Biochemist: A tryptophan sits in a loop at this site, beside a helical stretch of alanines and charged residues. The target is a thioredoxin domain-containing protein from Aeromicrobium, possibly just one domain of it: MACALLLSGCAGAESGDASAGVTILRPSEREVLHGVEGKSLDGAPVDLDSYRGKVVVVNWWGSWCAPCRKEAPVFARVSDEAPSDVAFIGLLARDSPAAARAFNERFGVRYPTLVDRDSRLALRFSQVLPVQAVPGTWVLDTRGRLAARIASAEVTPTLLRDVVDEVRGS

The starting design is a 72-residue minibinder: MLSEEEEEEFEFLKDVGYELYREGEEDGLTPEEVIELVREYAREHGFPFDSEDFDEELEEFREELEEEERRR

How do they meet?

Structural biologist: All the structures and outcomes we discuss are computed, and none is measured. The binder's first helix lies along the target's Ala98, Ala99 and Ala102, with salt bridges to Arg69, Arg101 and Arg106. Its second helix and the following loop meet that tryptophan, Trp64. Each mutant is compared with the reference, meaning the best design so far.

Biochemist: What does V16F do in the binder's first helix?

Structural biologist: V16F ranks lower. Val16 rests on the target's Ala99, while phenylalanine spreads over Ser96 and Ala98 too. Touching more is not necessarily fitting better, and the ring may be too bulky here.

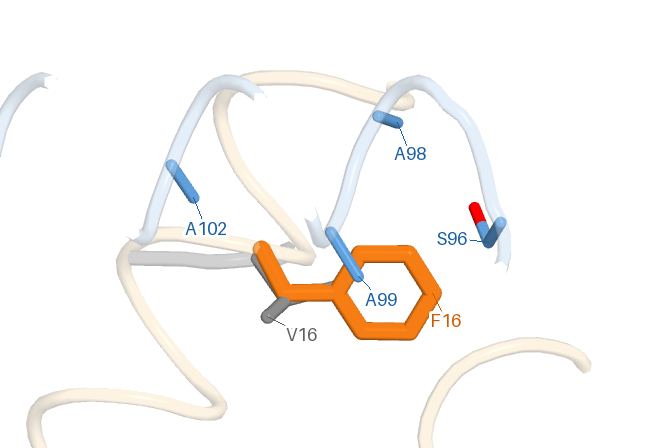
V16F beside Ser96, Ala98 and Ala99, with the old side chain gray, the new one orange and target residues blue. These views use one predicted model apiece and draw its polar contacts as dashes; a bond that most other predictions lack is treated as absent in the text.

Biochemist: And F47Y, in the binder's loop?

Structural biologist: F47Y comes out far behind in the prediction. Phe47 packs against the target's Trp64 and Arg69, but the mutant has no reliable placement. Perhaps the added hydroxyl lacks room or a hydrogen-bond partner.

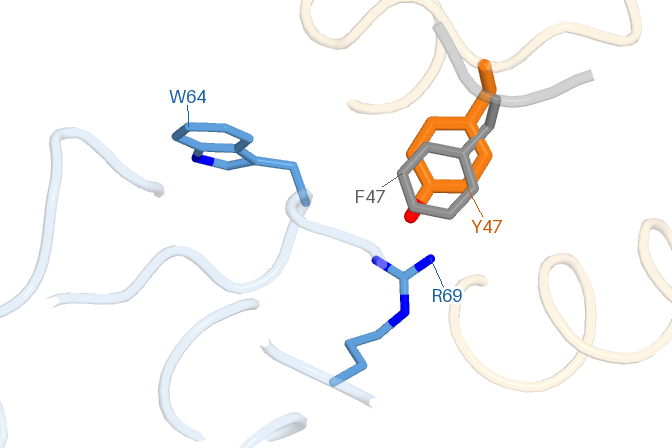
F47Y with the target's Trp64 and Arg69.

Biochemist: What about removing a charge with E19Q?

Structural biologist: With E19Q the modelled interface improves. Glu19 lies against the target's Ala98 and Arg101, but also near the negative Glu105. Glutamine keeps the packing and presumably relieves the repulsion. This mutant becomes the reference.

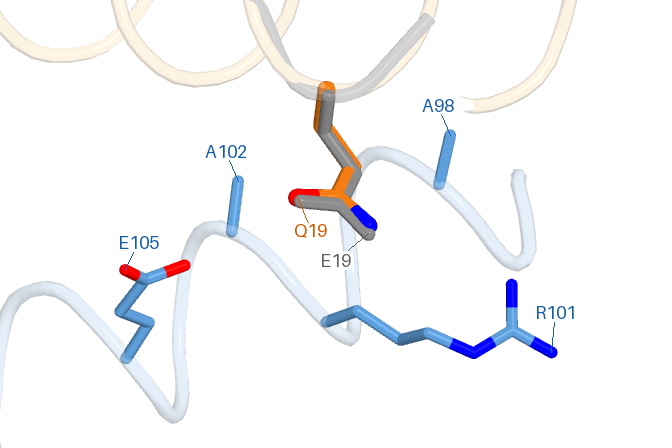
E19Q among the target's Ala98, Arg101, Ala102 and Glu105.

Biochemist: How does F12V + Y41D + F47T fare?

Structural biologist: For F12V + Y41D + F47T the predicted effect is strongly negative, and no convincing complex emerges. In the reference, Phe12 packs against the target's Ser63, Arg69, Ala102 and Phe103. Tyr41 covers Trp64 and Ala99 and hydrogen-bonds to Ser63 and the Trp64 backbone. Those rings and Phe47 all give way to small side chains, which probably hollows out the interface, though no single substitution can be blamed.

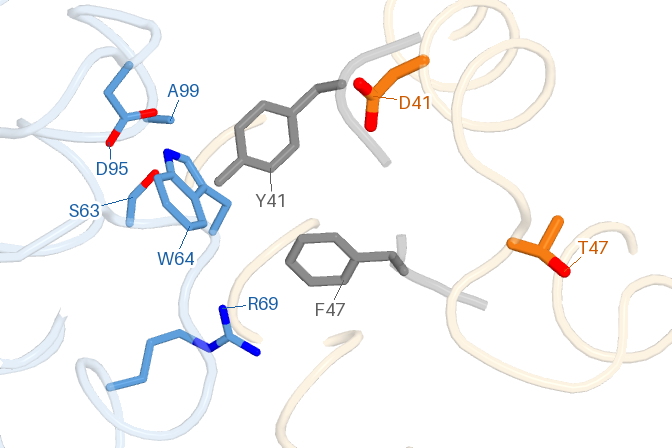
Y41D + F47T laid onto the reference pose, near the target's Ser63, Trp64 and Arg69.

Biochemist: Suppose Tyr41 loses only its hydroxyl, in Y41F?

Structural biologist: Y41F ranks about level, so the reference stays. The hydrogen bonds go, but the ring still lies on the target's Trp64 and Ala99 and also touches Ser96. Those bonds may do little more than repay the cost of taking the hydroxyl out of water.

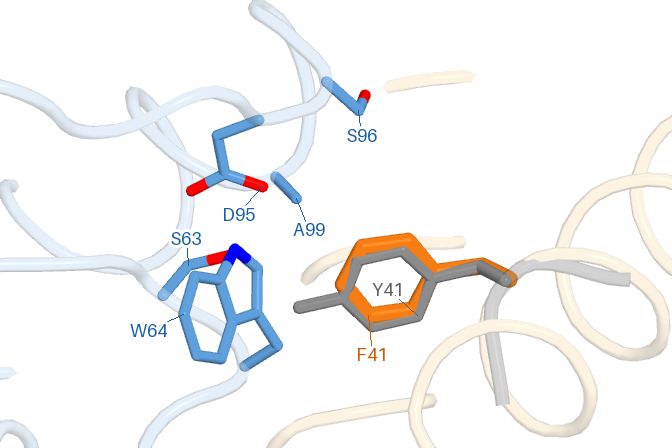
Y41F with the target's Ser63, Trp64, Ser96 and Ala99.

Biochemist: What happens with D15E + E23W + F47L?

Structural biologist: D15E + E23W + F47L ranks far lower and cannot be placed with confidence. Asp15 normally pairs with the target's Arg106, and Glu23 pairs with Arg101 while touching Ala98. The mutant lengthens one acid, swaps the other for a bulky neutral ring, and takes Phe47's ring away from Trp64. Any of these could contribute.

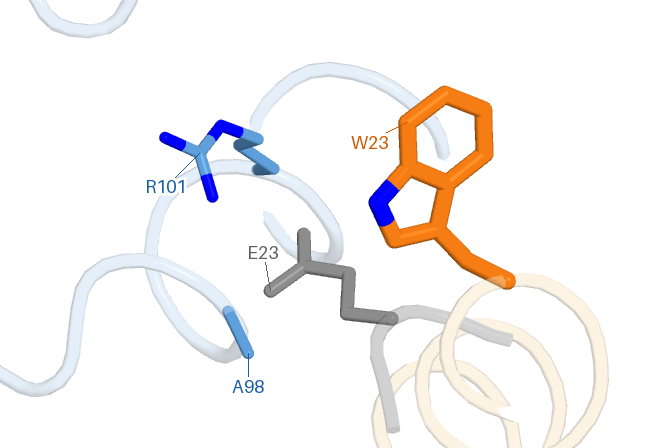
E23W laid onto the reference pose, beside the target's Ala98 and Arg101.

Biochemist: And leucine at binder position 41, Y41L?

Structural biologist: Y41L falls far behind in the prediction, with no dependable pose. Since phenylalanine is tolerated, the missing hydroxyl is an unlikely cause. I infer that the target's Trp64 and Ala99 need a broad, flat ring, which branched leucine cannot mimic.

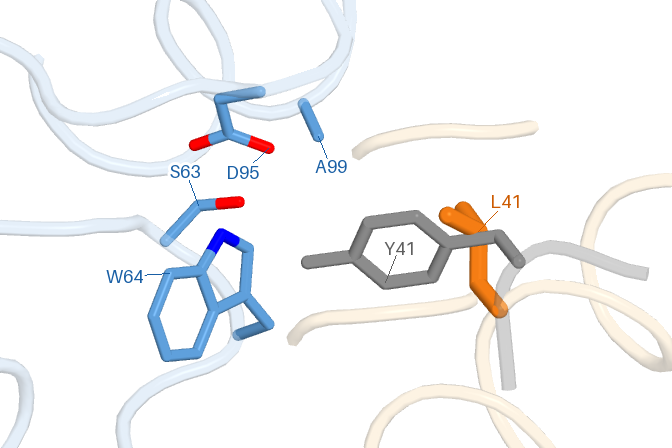
Y41L laid onto the reference pose, near the target's Ser63, Trp64 and Ala99.

Biochemist: R22K keeps a positive charge. What follows?

Structural biologist: R22K leaves the predicted ranking essentially unchanged and is not kept. Arg22 forms a salt bridge with the target's Glu105, which lysine only grazes, and the binder's Phe12 loses touch with Ala102. That bridge seems to contribute little.

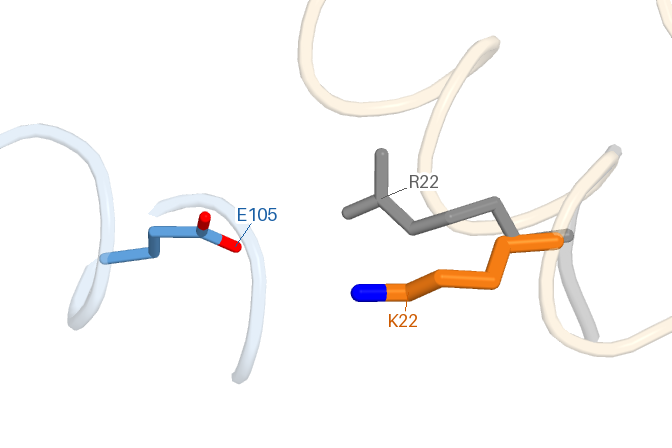
R22K with the target's Glu105.

Biochemist: What about D15Y?

Structural biologist: The modelled interface deteriorates with D15Y. Asp15's salt bridge to the target's Arg106 gives way to tyrosine packing against Glu105 and Arg106. Elsewhere, Phe12 gains the target's Phe107, while Phe47 loses Trp64. The new packing apparently fails to make up for those losses.

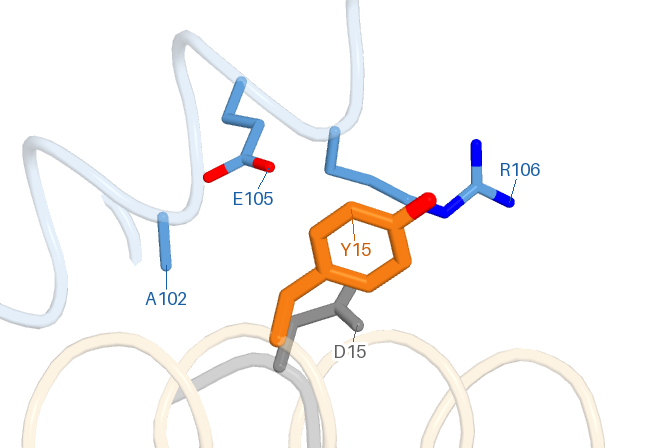
D15Y near the target's Ala102, Glu105 and Arg106.

Biochemist: How does F12I do on its own?

Structural biologist: F12I has a large negative predicted effect, leaving the binder's position uncertain. Phe12 reaches from the target's Ser63 and Arg69 across to Ala102 and Phe103. Isoleucine is hydrophobic too, but probably too short and differently shaped to span that space.

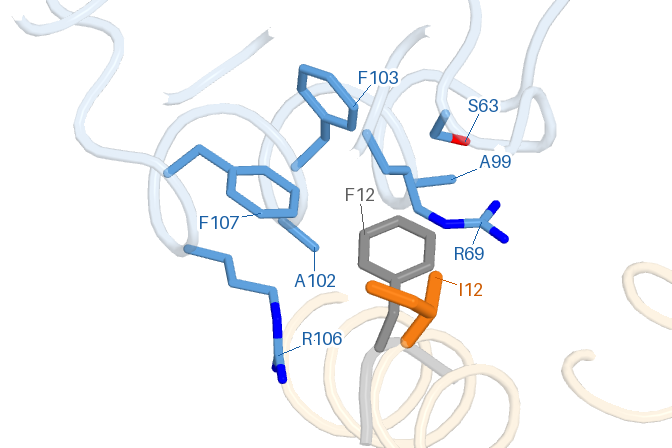
F12I amid the target's Ser63, Arg69, Ala102 and Phe103.

Biochemist: And L37Q, in the binder's second helix?

Structural biologist: L37Q comes out ahead in the prediction and becomes the reference, with E19Q retained. Neither leucine nor glutamine makes a lasting contact with the target, so the contacts do not explain the gain.

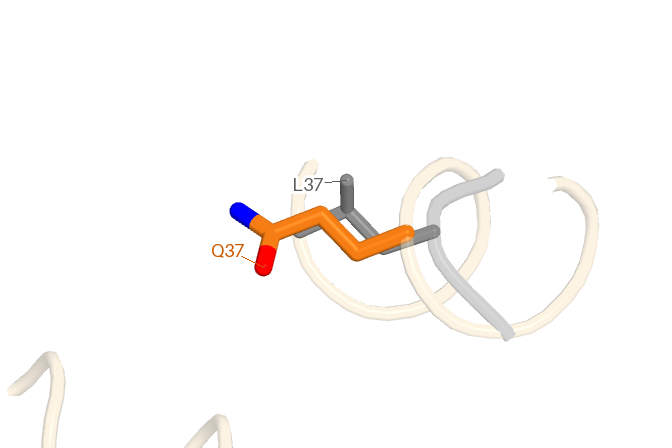
L37Q, with no target residue close enough to be drawn.

Biochemist: What does Y41F do in this background?

Structural biologist: Y41F is neutral in the prediction and is not adopted. Both rings pack against the target's Trp64, Ser96 and Ala99, so the hydrogen bonds are the only contacts lost, and again they look dispensable.

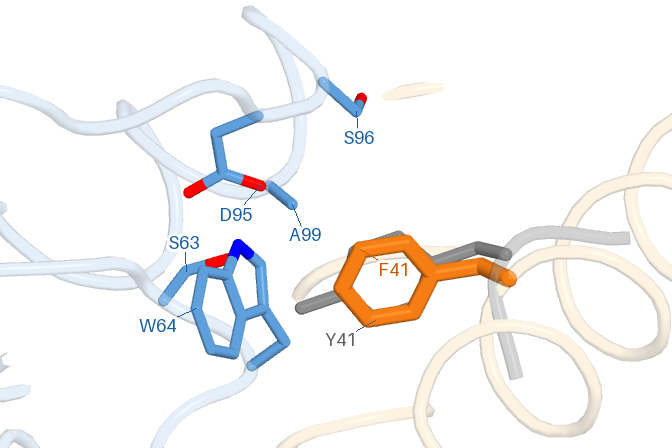
Y41F beside the target's Ser63, Trp64, Ser96 and Ala99.

Biochemist: What about shortening an acid in the first helix, with E9D?

Structural biologist: E9D ranks about the same, and Glu9 stays. Either side chain forms a salt bridge with the target's Arg69, whose long, flexible side chain can presumably accommodate both lengths.

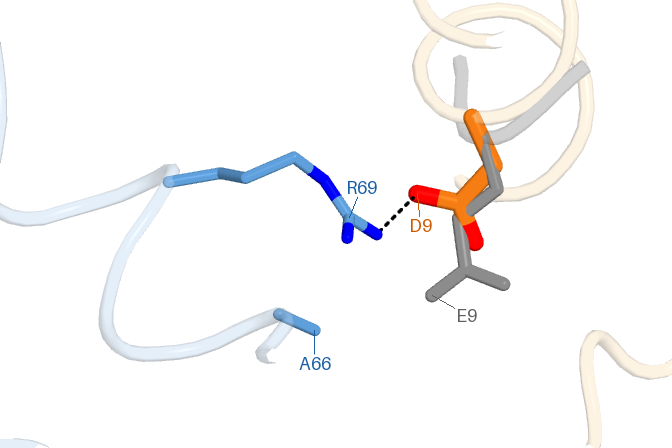
E9D with the target's Ala66 and Arg69.

Biochemist: And P48K, next to Phe47 in the binder's loop?

Structural biologist: P48K makes no appreciable difference to the prediction and is left out. Neither proline nor lysine consistently touches the target, and the loop seems to tolerate both.

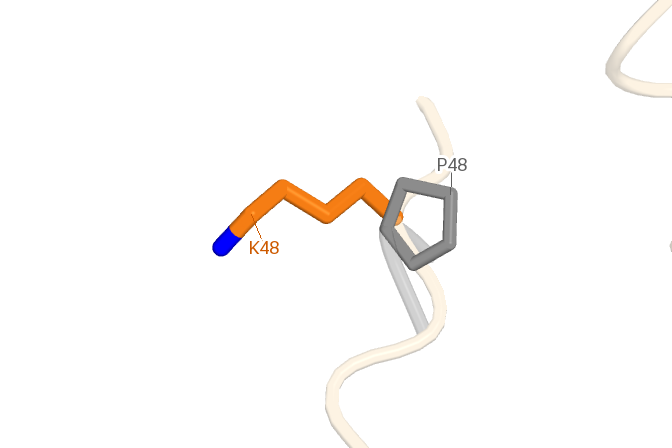
P48K, with no target residue near enough to be shown.

Biochemist: How does F12I behave with Gln37 present?

Structural biologist: F12I again ranks far lower, though this time there is a pose to inspect. Isoleucine keeps the target's Arg69 and touches Arg106, but loses Ser63, Ala102 and Phe103. The binder's Tyr41 gains a hydrogen bond to Asp95 while losing its packing and backbone bond with Trp64, and Phe47 leaves Arg69. This suggests that Phe12 helps seat the other rings.

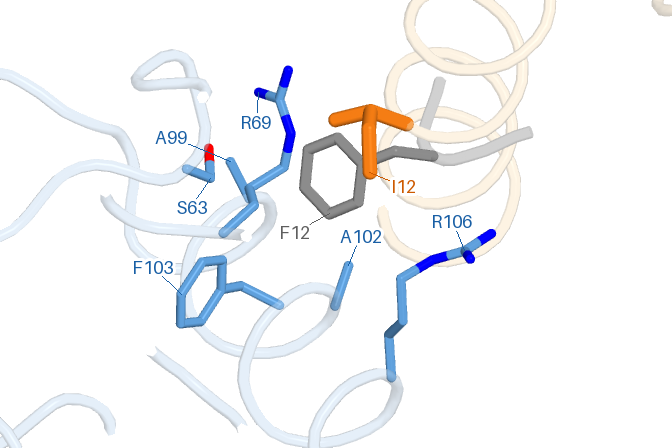
F12I with the target's Ser63, Arg69, Ala102, Phe103 and Arg106.

Biochemist: What does H45I do in the second helix?

Structural biologist: With H45I the modelled interface deteriorates sharply. Isoleucine touches the target's Trp64 just as histidine does, but the binder's Phe47 loses Arg69. The flat imidazole may suit Trp64 better, or a beta-branched residue may disturb the helix and adjoining loop. The contacts alone do not settle it.

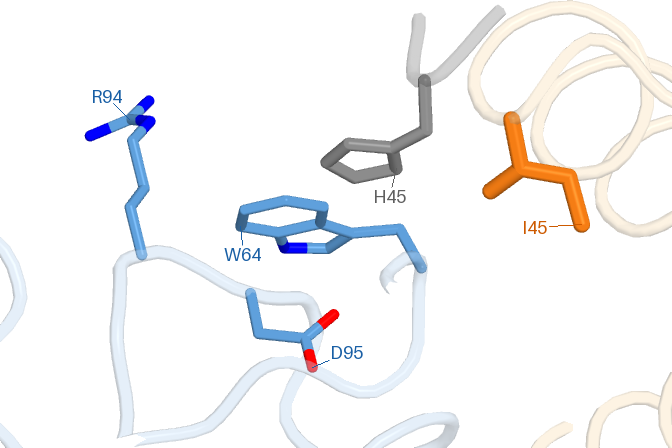
H45I near the target's Trp64, Arg94 and Asp95.

Biochemist: And E4P + Q19V + L20I, all in the first helix?

Structural biologist: The predicted effect of E4P + Q19V + L20I is positive, making it the new reference. Position 4 has no stable target contact before or after. Val19 keeps Gln19's contact with the target's Ala98 and trades Arg101 for Ala102. Ile20 only brushes Ala98, where Leu20 packs, and Glu23 loses that alanine too. Valine plausibly suits the small nonpolar alanines, and proline is often comfortable at the start of a helix, but the credit cannot be divided.

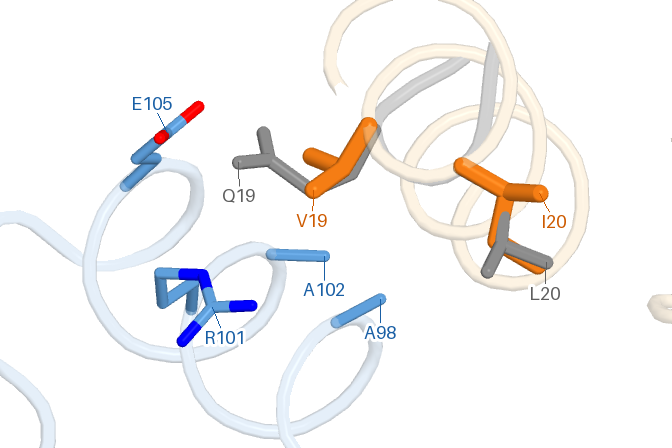
Q19V + L20I with the target's Ala98, Arg101, Ala102 and Glu105.

Biochemist: What does Y41F do alongside those substitutions?

Structural biologist: Y41F comes out level in the prediction, so tyrosine remains. Phenylalanine gives up the hydrogen bonds, keeps the target's Trp64 and Ala99 and adds Ser96, again pointing to the ring as the important part.

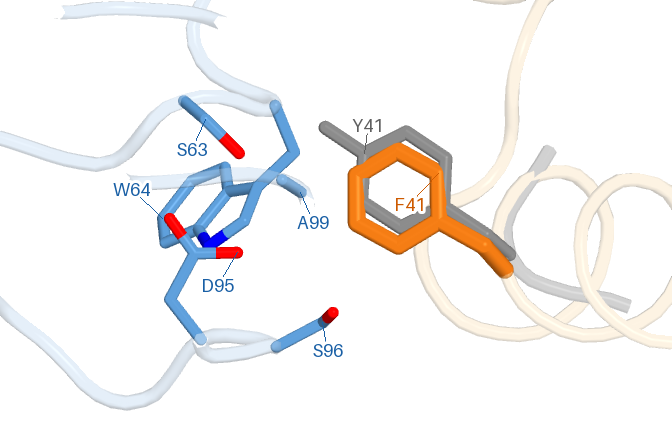
Y41F next to the target's Ser63, Trp64, Ser96 and Ala99.

Biochemist: Which design is best overall?

Structural biologist: The one carrying E4P + E19V + L20I + L37Q, with position 19 reached by way of glutamine. It ranks far higher than the start and has a confidently predicted interface, although whether it really binds is unknown. Its sequence is: MLSPEEEEEFEFLKDVGYVIYREGEEDGLTPEEVIEQVREYAREHGFPFDSEDFDEELEEFREELEEEERRR

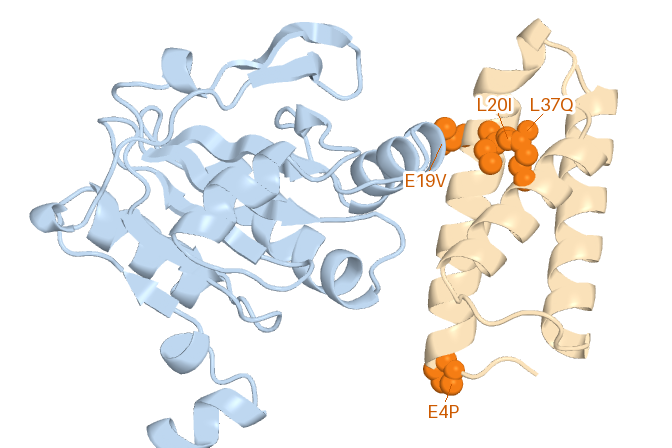
The whole final complex, with the target pale blue, the binder pale orange and side chains that differ from the start as orange spheres.

Biochemist: So what does this target want from a binder?

Structural biologist: The predictions favor flat rings around the target's Trp64 and Arg69. That means Phe12 reaching across to Phe103, tyrosine or phenylalanine at 41, His45, and Phe47 without an added hydroxyl. Against the target's alanines, they favor compact Val16 and an uncharged residue at 19, which also lies near Glu105.

Acids at binder positions 9, 15 and 23 pair with the target's Arg69, Arg106 and Arg101. Either length serves at 9, while the acid at 23 is never tested alone. Gln37 is favored for reasons the contacts do not reveal. The predictions argue against branched aliphatic replacements at 12, 41 and 45, bulky rings at 15 and 16, and a negative charge at 19.